Biochemist: How does a binder grip a helical surface where leucines, a methionine and a tyrosine lie among charged side chains? It must cover the greasy part without stranding a charge. The target is the sensory transduction protein regX3 from Oscillospiraceae, and the binder is a nanobody, each numbered sequentially along the chain shown.

Target: MALPPREYELLLCLMRNKGQVLRREQLLDKVWGIDFEGGDRAVDGRIKVLRAALGPAGKQIRTVFKVGYKLEEGAHG

Starting nanobody: DVQLVESGGGLVQPGGSLRLSCAASESIDSIDLSAWYRQGPGEQRELVAVIVDEENTMYADSVKGRFTISRDNAKNMVYLLMSNLRPEDTAVYYCNRNLRPPWGQGTQVTVSS

Folding the sequences together gives this model.
């Protein structure tokens, strides 16, 4: 069975762990599988696409420097 | 193809409430992502709310605390309860499955005194 699009899987993973930092390695393992060699660039590229697809709500996907990503509902700006 | 039909829009005064409904022609799986988007005059369509599973939700910052997305998979229905409406909420509202086309006709919400 083919996996769903990676952006969908990333969003599901982030929403199910809302408020918690997911390391890039965790995201790679969950979405890409253990055989993938693309590293940080692959996750970062898919996060960029996901943020774009979400529009302004994409800001809720936060980069945690040197660690990974989390979904965090922001304060009013 | 799945058909999505939005309803429940209308004219309402600032501070008022509306509940939007979205009927789907095919079952909603628990893993399906359901969403509401809106498009105001001269604006791009923007995401308003997302629900996956029955408890995992995400809201645009501009509506957080005022809007509630919910769904009833047994009835193939998705809802958007809108409270404390403001003129800037005026838009055509669209429901969506899995963040991709097709788009329906939408339902107009107009918030005006």

Structural biologist: All structures and binding effects here are computed, not measured. Initially, the nanobody's CDR1 and CDR3 meet target Y8, while CDR2 covers target M15 and reaches R16, K18 and Q60.

Biochemist: What does I31→L + L33→E do in CDR1?

Structural biologist: Predicted affinity is far lower, and no reliable pose emerges. Binder I31 only grazes target Y8, but L33 rests against target Y8 and L11, where a carboxylate would probably be costly to bury.

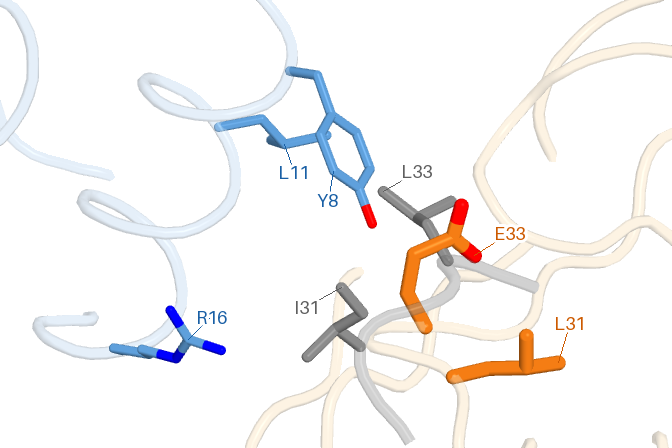
I31→L + L33→E near target Y8, L11 and R16, with old side chains gray, new ones orange and target residues blue. In every panel, a dashed line is a polar contact in that particular model; the description keeps to bonds found in a majority of the models.

Biochemist: And V50→K + N98→L, in CDR2 and CDR3?

Structural biologist: This candidate is a much poorer predicted binder, with no dependable placement. Binder V50 touches target M15, and N98 touches target Y8. A charged lysine against methionine is a plausible culprit.

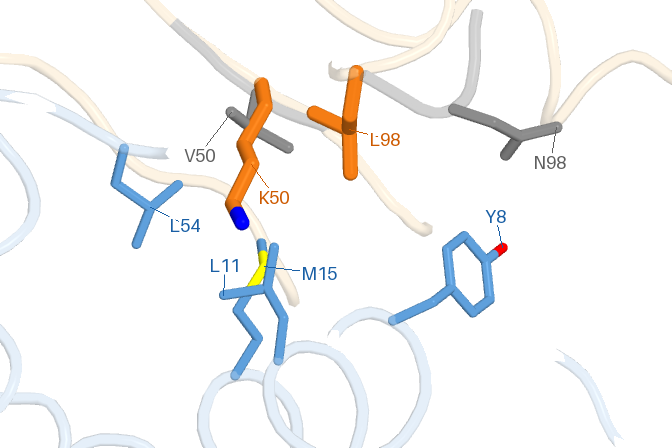
V50→K + N98→L laid onto the earlier pose, with target Y8, L11, M15 and L54.

Biochemist: How about L33→R + M58→I?

Structural biologist: Predicted affinity decreases sharply, and the pose becomes uncertain. Arginine brings charge to the nonpolar contact at binder 33, while branched isoleucine may not follow M58's path across target M15, Q60 and L71.

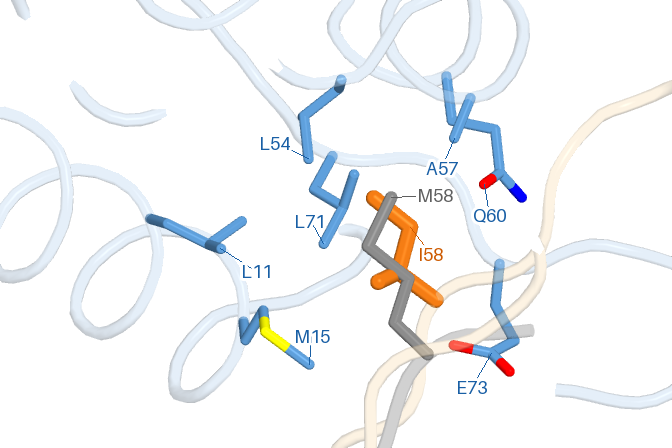
M58→I with target L11, M15, L54, A57, Q60 and L71.

Biochemist: What comes of I31→F + N98→D?

Structural biologist: The pair is predicted to be harmless, with no real gain. Binder D98 keeps the contact with target Y8 and adds a hydrogen bond to it, while F31 finds no steady partner. The start remains the running best.

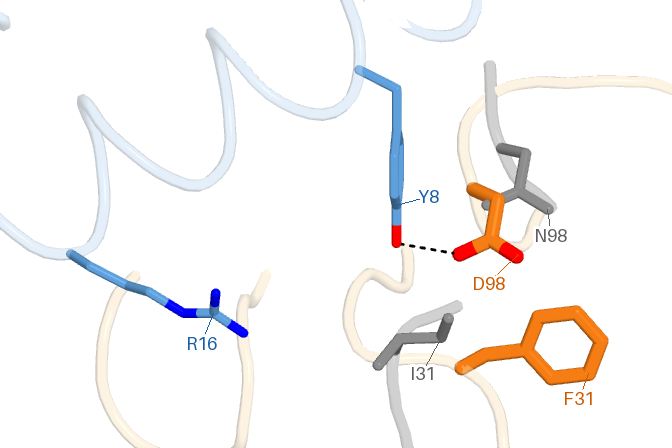
I31→F + N98→D with target Y8 and R16.

Biochemist: And V50→F + D53→R, both in CDR2?

Structural biologist: The predicted effect is strongly negative, leaving no trustworthy pose. Binder D53 forms a salt bridge with target R16, which arginine should repel, and phenylalanine may crowd target M15.

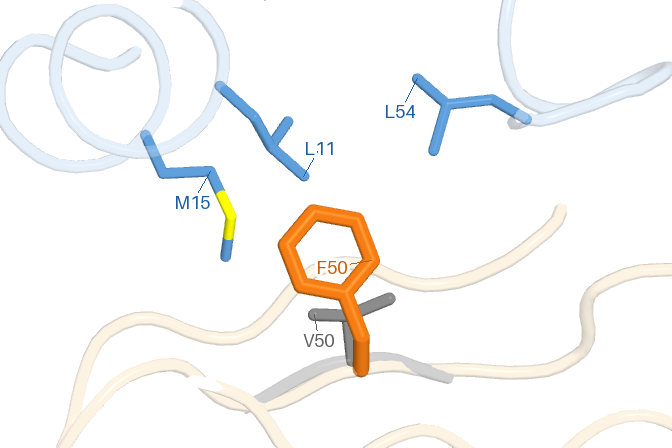
V50→F laid onto the earlier pose, with target L11, M15 and L54.

Biochemist: What about L33→I + N56→D?

Structural biologist: Predicted affinity is about the same, so neither is kept. Binder I33 holds target Y8 and L11 and adds L12, as suits a similar hydrocarbon. Binder D56 retains target M15 but gives up the asparagine's contact with R16.

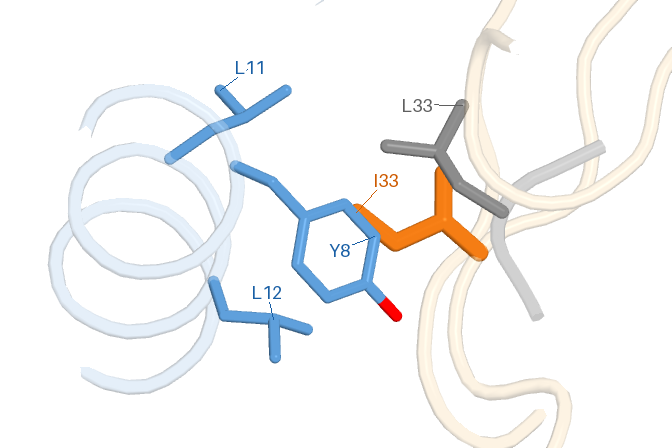
L33→I with target Y8, L11 and L12.

Biochemist: How does Y59→D + L99→G fare?

Structural biologist: Predicted affinity is lower. The backbone hydrogen bond from binder 59 to target Q60 survives. In CDR3, L99 brushes target L11 and L54, whereas glycine only skims target A2, so lost nonpolar cover may contribute.

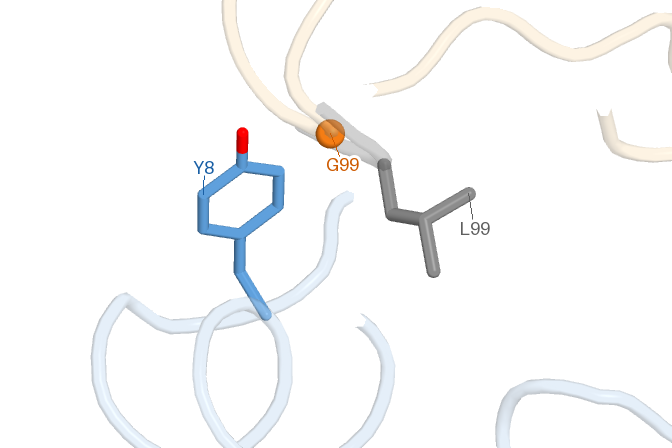
L99→G near target Y8, with the old binder laid onto the new pose.

Biochemist: And I31→L + T57→I?

Structural biologist: Predicted affinity decreases. Binder 57 keeps its backbone hydrogen bond to target K18, and L31 makes only glancing contacts, but D53 loses its salt bridge to target R16. Since L31 permits a pose here, E33 looks the likelier cause of the earlier disruption.

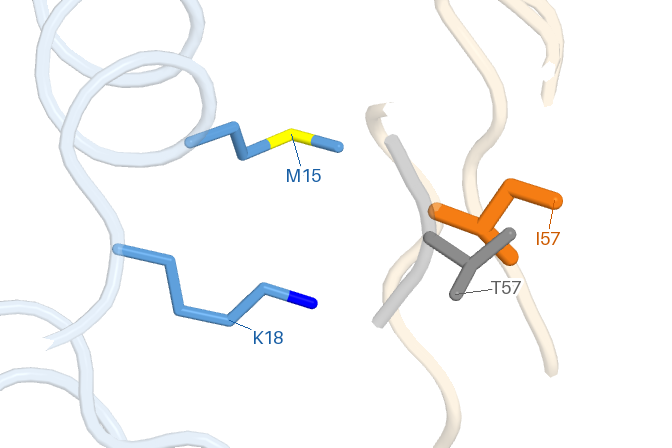
T57→I with target M15 and K18.

Biochemist: What happens with D53→I + N56→F?

Structural biologist: They are predicted to be very harmful, and the binder cannot be placed with confidence. Both original residues meet target R16, and N56 also touches M15. Hydrophobic replacements probably suit that charged edge badly.

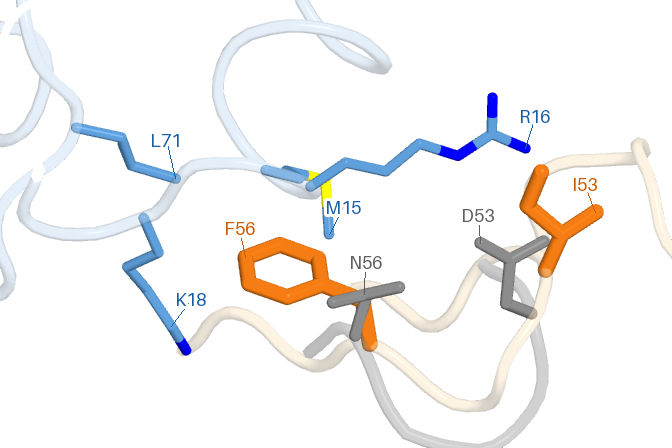
D53→I + N56→F laid onto the earlier pose, with target M15, R16, K18 and L71.

Biochemist: And two aromatics, L33→F + V50→W?

Structural biologist: Predicted affinity is much lower, without a credible pose. The original aliphatic side chains fit against target Y8, L11 and M15, where the rings may lack room.

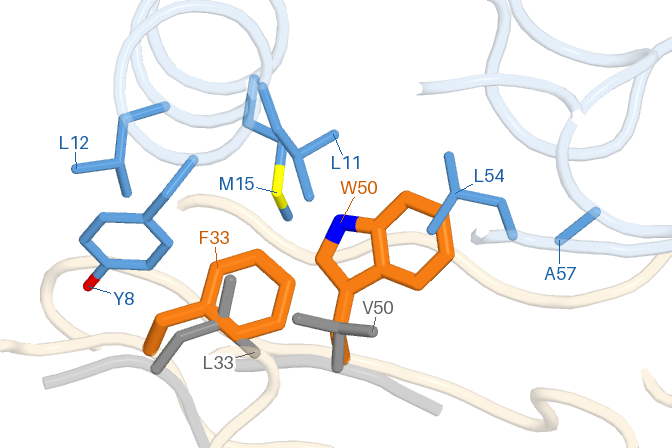
L33→F + V50→W with target Y8, L11, L12 and M15.

Biochemist: What does N98→P + L99→F do in CDR3?

Structural biologist: Predicted affinity increases, making this the running best. Where leucine made only faint contact, binder F99 settles against target E7, Y8, L50 and A53. P98 stays on target Y8 and may stiffen the loop, though their contributions cannot be separated. Binder D53 loses its salt bridge to target R16, which pairs with binder D32 in this design.

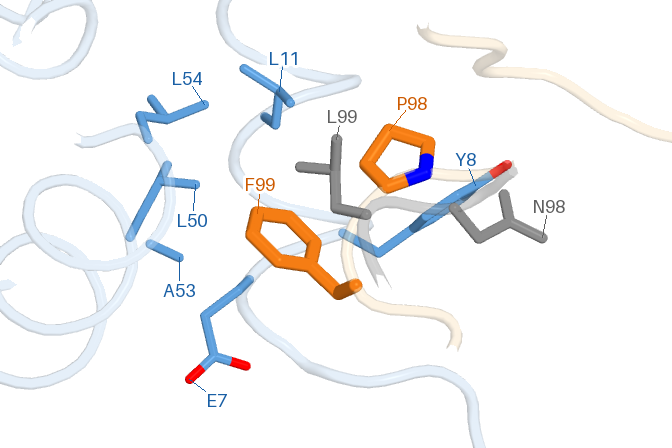
N98→P + L99→F with target E7, Y8, L11, L50, A53 and L54.

Biochemist: On that background, what about L33→F + V50→T?

Structural biologist: It is a far poorer predicted binder. Binder F33 touches target Y8 and L12 but loses L11 and the backbone hydrogen bond to Y8. T50 still meets target M15, though with a more polar side chain, and the salt bridge from binder D32 disappears.

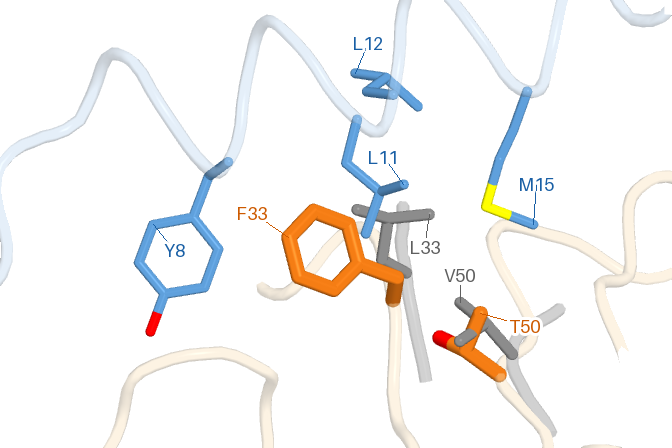
L33→F + V50→T with target Y8, L11, L12 and M15.

Biochemist: And V52→A + E54→N in CDR2?

Structural biologist: The predicted effect is positive, and both join the running best. Binder E54 had no steady partner, but N54 lies against target R16 and hydrogen bonds to its backbone. A52 releases target L12 and keeps M15, perhaps letting neighbors settle closer, since binder L33 now reaches M15 too. Binder D32 trades its salt bridge for a hydrogen bond to target Y8. Either replacement could drive the gain.

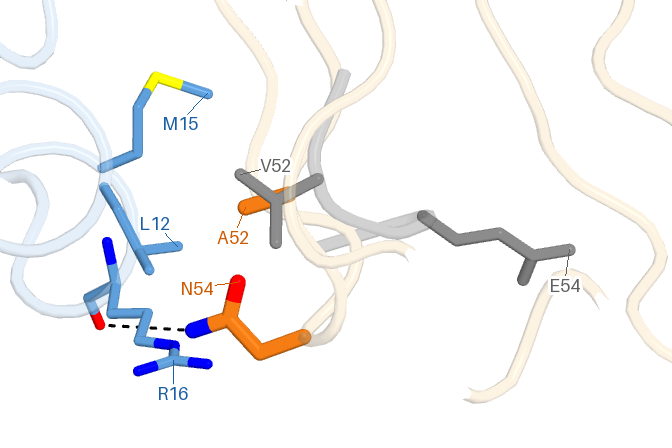
V52→A + E54→N with target L12, M15 and R16.

Biochemist: From there, what does L33→D + A52→W give?

Structural biologist: Predicted affinity decreases steeply, and no convincing pose remains. Aspartate puts charge where leucine spans target Y8, L11, L12 and M15, and tryptophan probably overfills alanine's place beside M15.

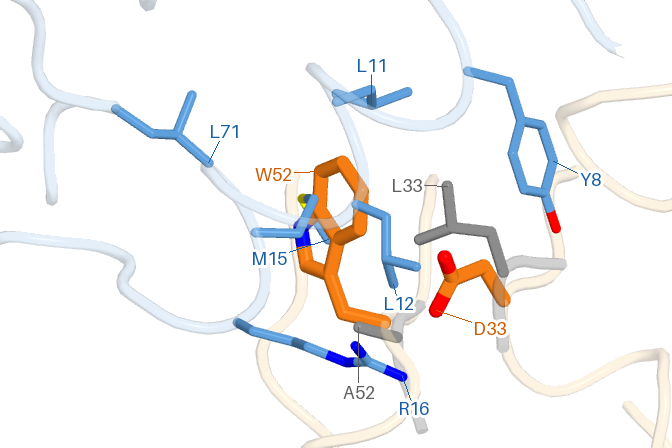
L33→D + A52→W laid onto the earlier pose, with target Y8, L11, L12, M15 and R16.

Biochemist: How about L33→G + Y59→F?

Structural biologist: This is predicted to be very harmful. Binder F59 preserves the backbone bond to target Q60, but G33 offers only a backbone hydrogen bond to target Y8, probably leaving a hollow. Binder P98 and F99 also lose target L11 and L50, respectively.

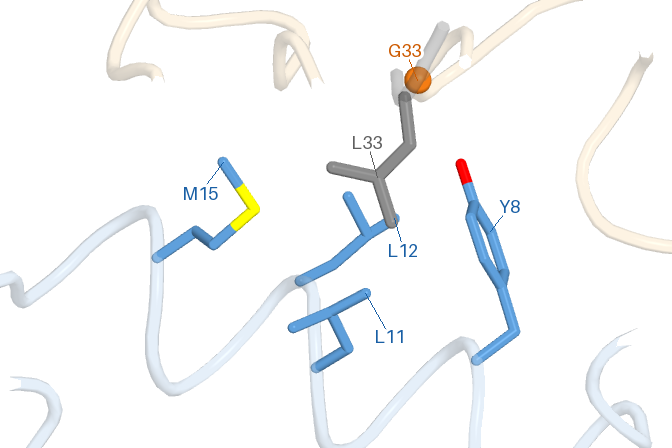
L33→G with target Y8, L11, L12 and M15.

Biochemist: And L33→S + F99→Y, each bringing a hydroxyl?

Structural biologist: Predicted affinity is far lower, and the pose shifts. Binder S33 hydrogen bonds to target Y8 but loses leucine's nonpolar contacts. Y99 leaves the phenylalanine's site for target A2 and L3, perhaps because its hydroxyl is awkward to bury.

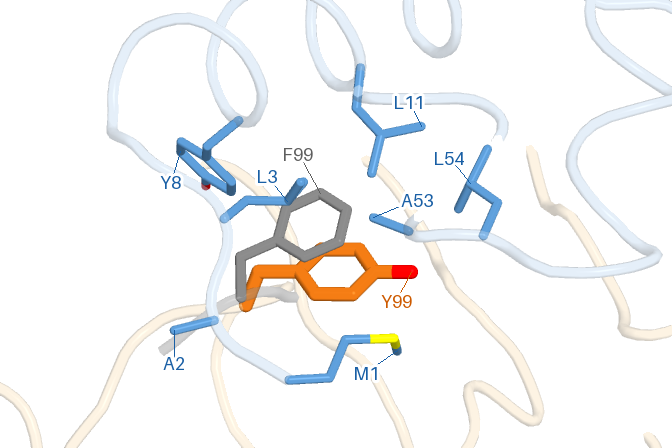
F99→Y with target A2, L3, Y8, L11, A53 and L54.

Biochemist: What about I51→L + R97→Y?

Structural biologist: The predicted effect is strongly negative. Binder 51 hardly meets target M15 either way, but R97 hydrogen bonds to target Y8, and tyrosine finds no lasting contact. Binder D32 also leaves its bond to Y8 and displaces D53 as target R16's partner. That suggests the polar contacts around Y8 matter.

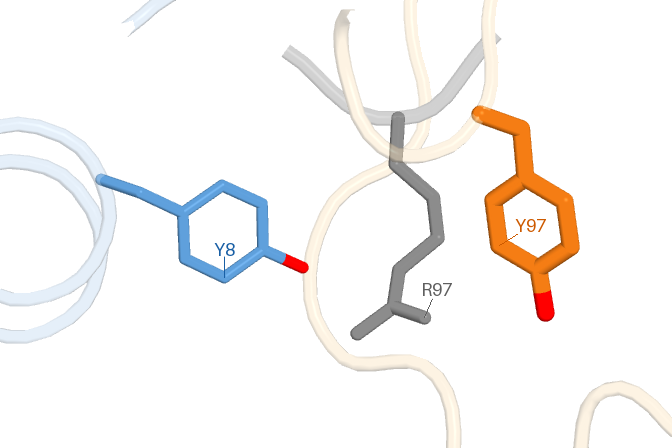
R97→Y with target Y8.

Biochemist: And L33→M + P98→I?

Structural biologist: That candidate is a poorer predicted binder. Binder M33 keeps target Y8, L11 and L12 but misses M15. I98 matches proline's contacts, yet F99 slips from target E7 and L50 toward A2 and L3, possibly reflecting a looser loop.

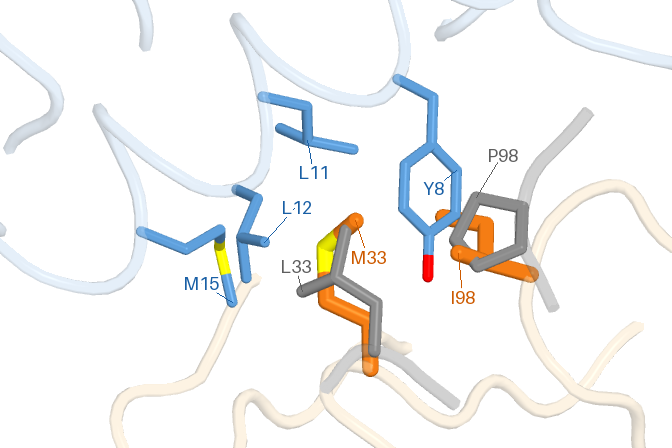
L33→M + P98→I with target Y8, L11, L12 and M15.

Biochemist: What does L33→Y + D53→Y do?

Structural biologist: Predicted affinity is much lower, with no secure pose. One tyrosine may crowd leucine's nonpolar site, while the other removes the charge that pairs with target R16.

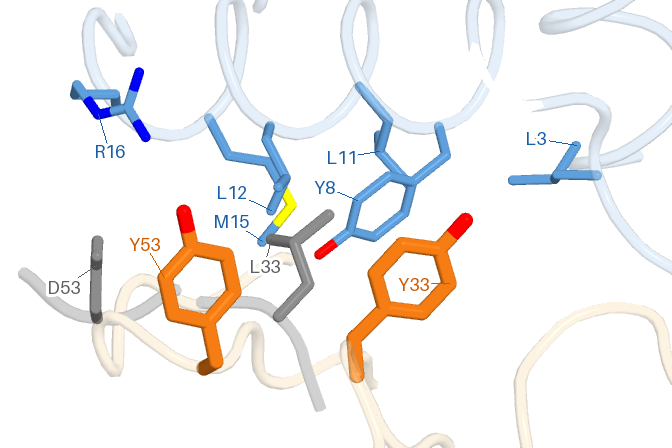
L33→Y + D53→Y with target Y8, L11, L12, M15 and R16.

Biochemist: Which design is best overall?

Structural biologist: The one carrying V52→A + E54→N + N98→P + L99→F. Its predicted affinity is far higher than the start's, and confidence in its modelled interface is moderate.

Final nanobody: DVQLVESGGGLVQPGGSLRLSCAASESIDSIDLSAWYRQGPGEQRELVAVIADNENTMYADSVKGRFTISRDNAKNMVYLLMSNLRPEDTAVYYCNRPFRPPWGQGTQVTVSS

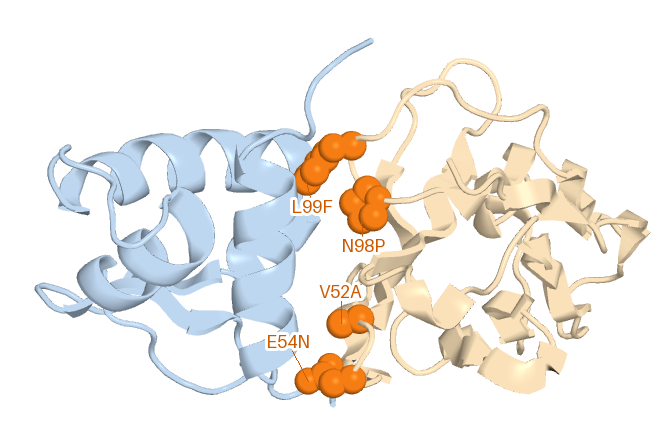
The whole final complex, with the target pale blue, the binder pale orange and side chains that differ from the start as orange spheres.

Biochemist: So what does this target want from a binder?

Structural biologist: The predictions favor a snug nonpolar center. Binder 33 suits a leucine-sized hydrocarbon against target Y8, L11, L12 and M15, with isoleucine apparently tolerated. Compact V50 and A52 and flexible M58 surround target M15. In CDR3, proline at 98 with phenylalanine at 99 covers target Y8 and reaches L50 and A53.

Around that center, they favor well-placed polar groups: binder D32 and R97 at target Y8, and binder D53 and N54 at target R16. Binder 57 and 59 bond to target K18 and Q60 through their backbones.

They disfavor charged, aromatic or tiny residues at binder 33, bulky or polar ones at 50, and hydrophobic or positive ones at 53. Because replacements always come in pairs, each single-position preference remains an inference.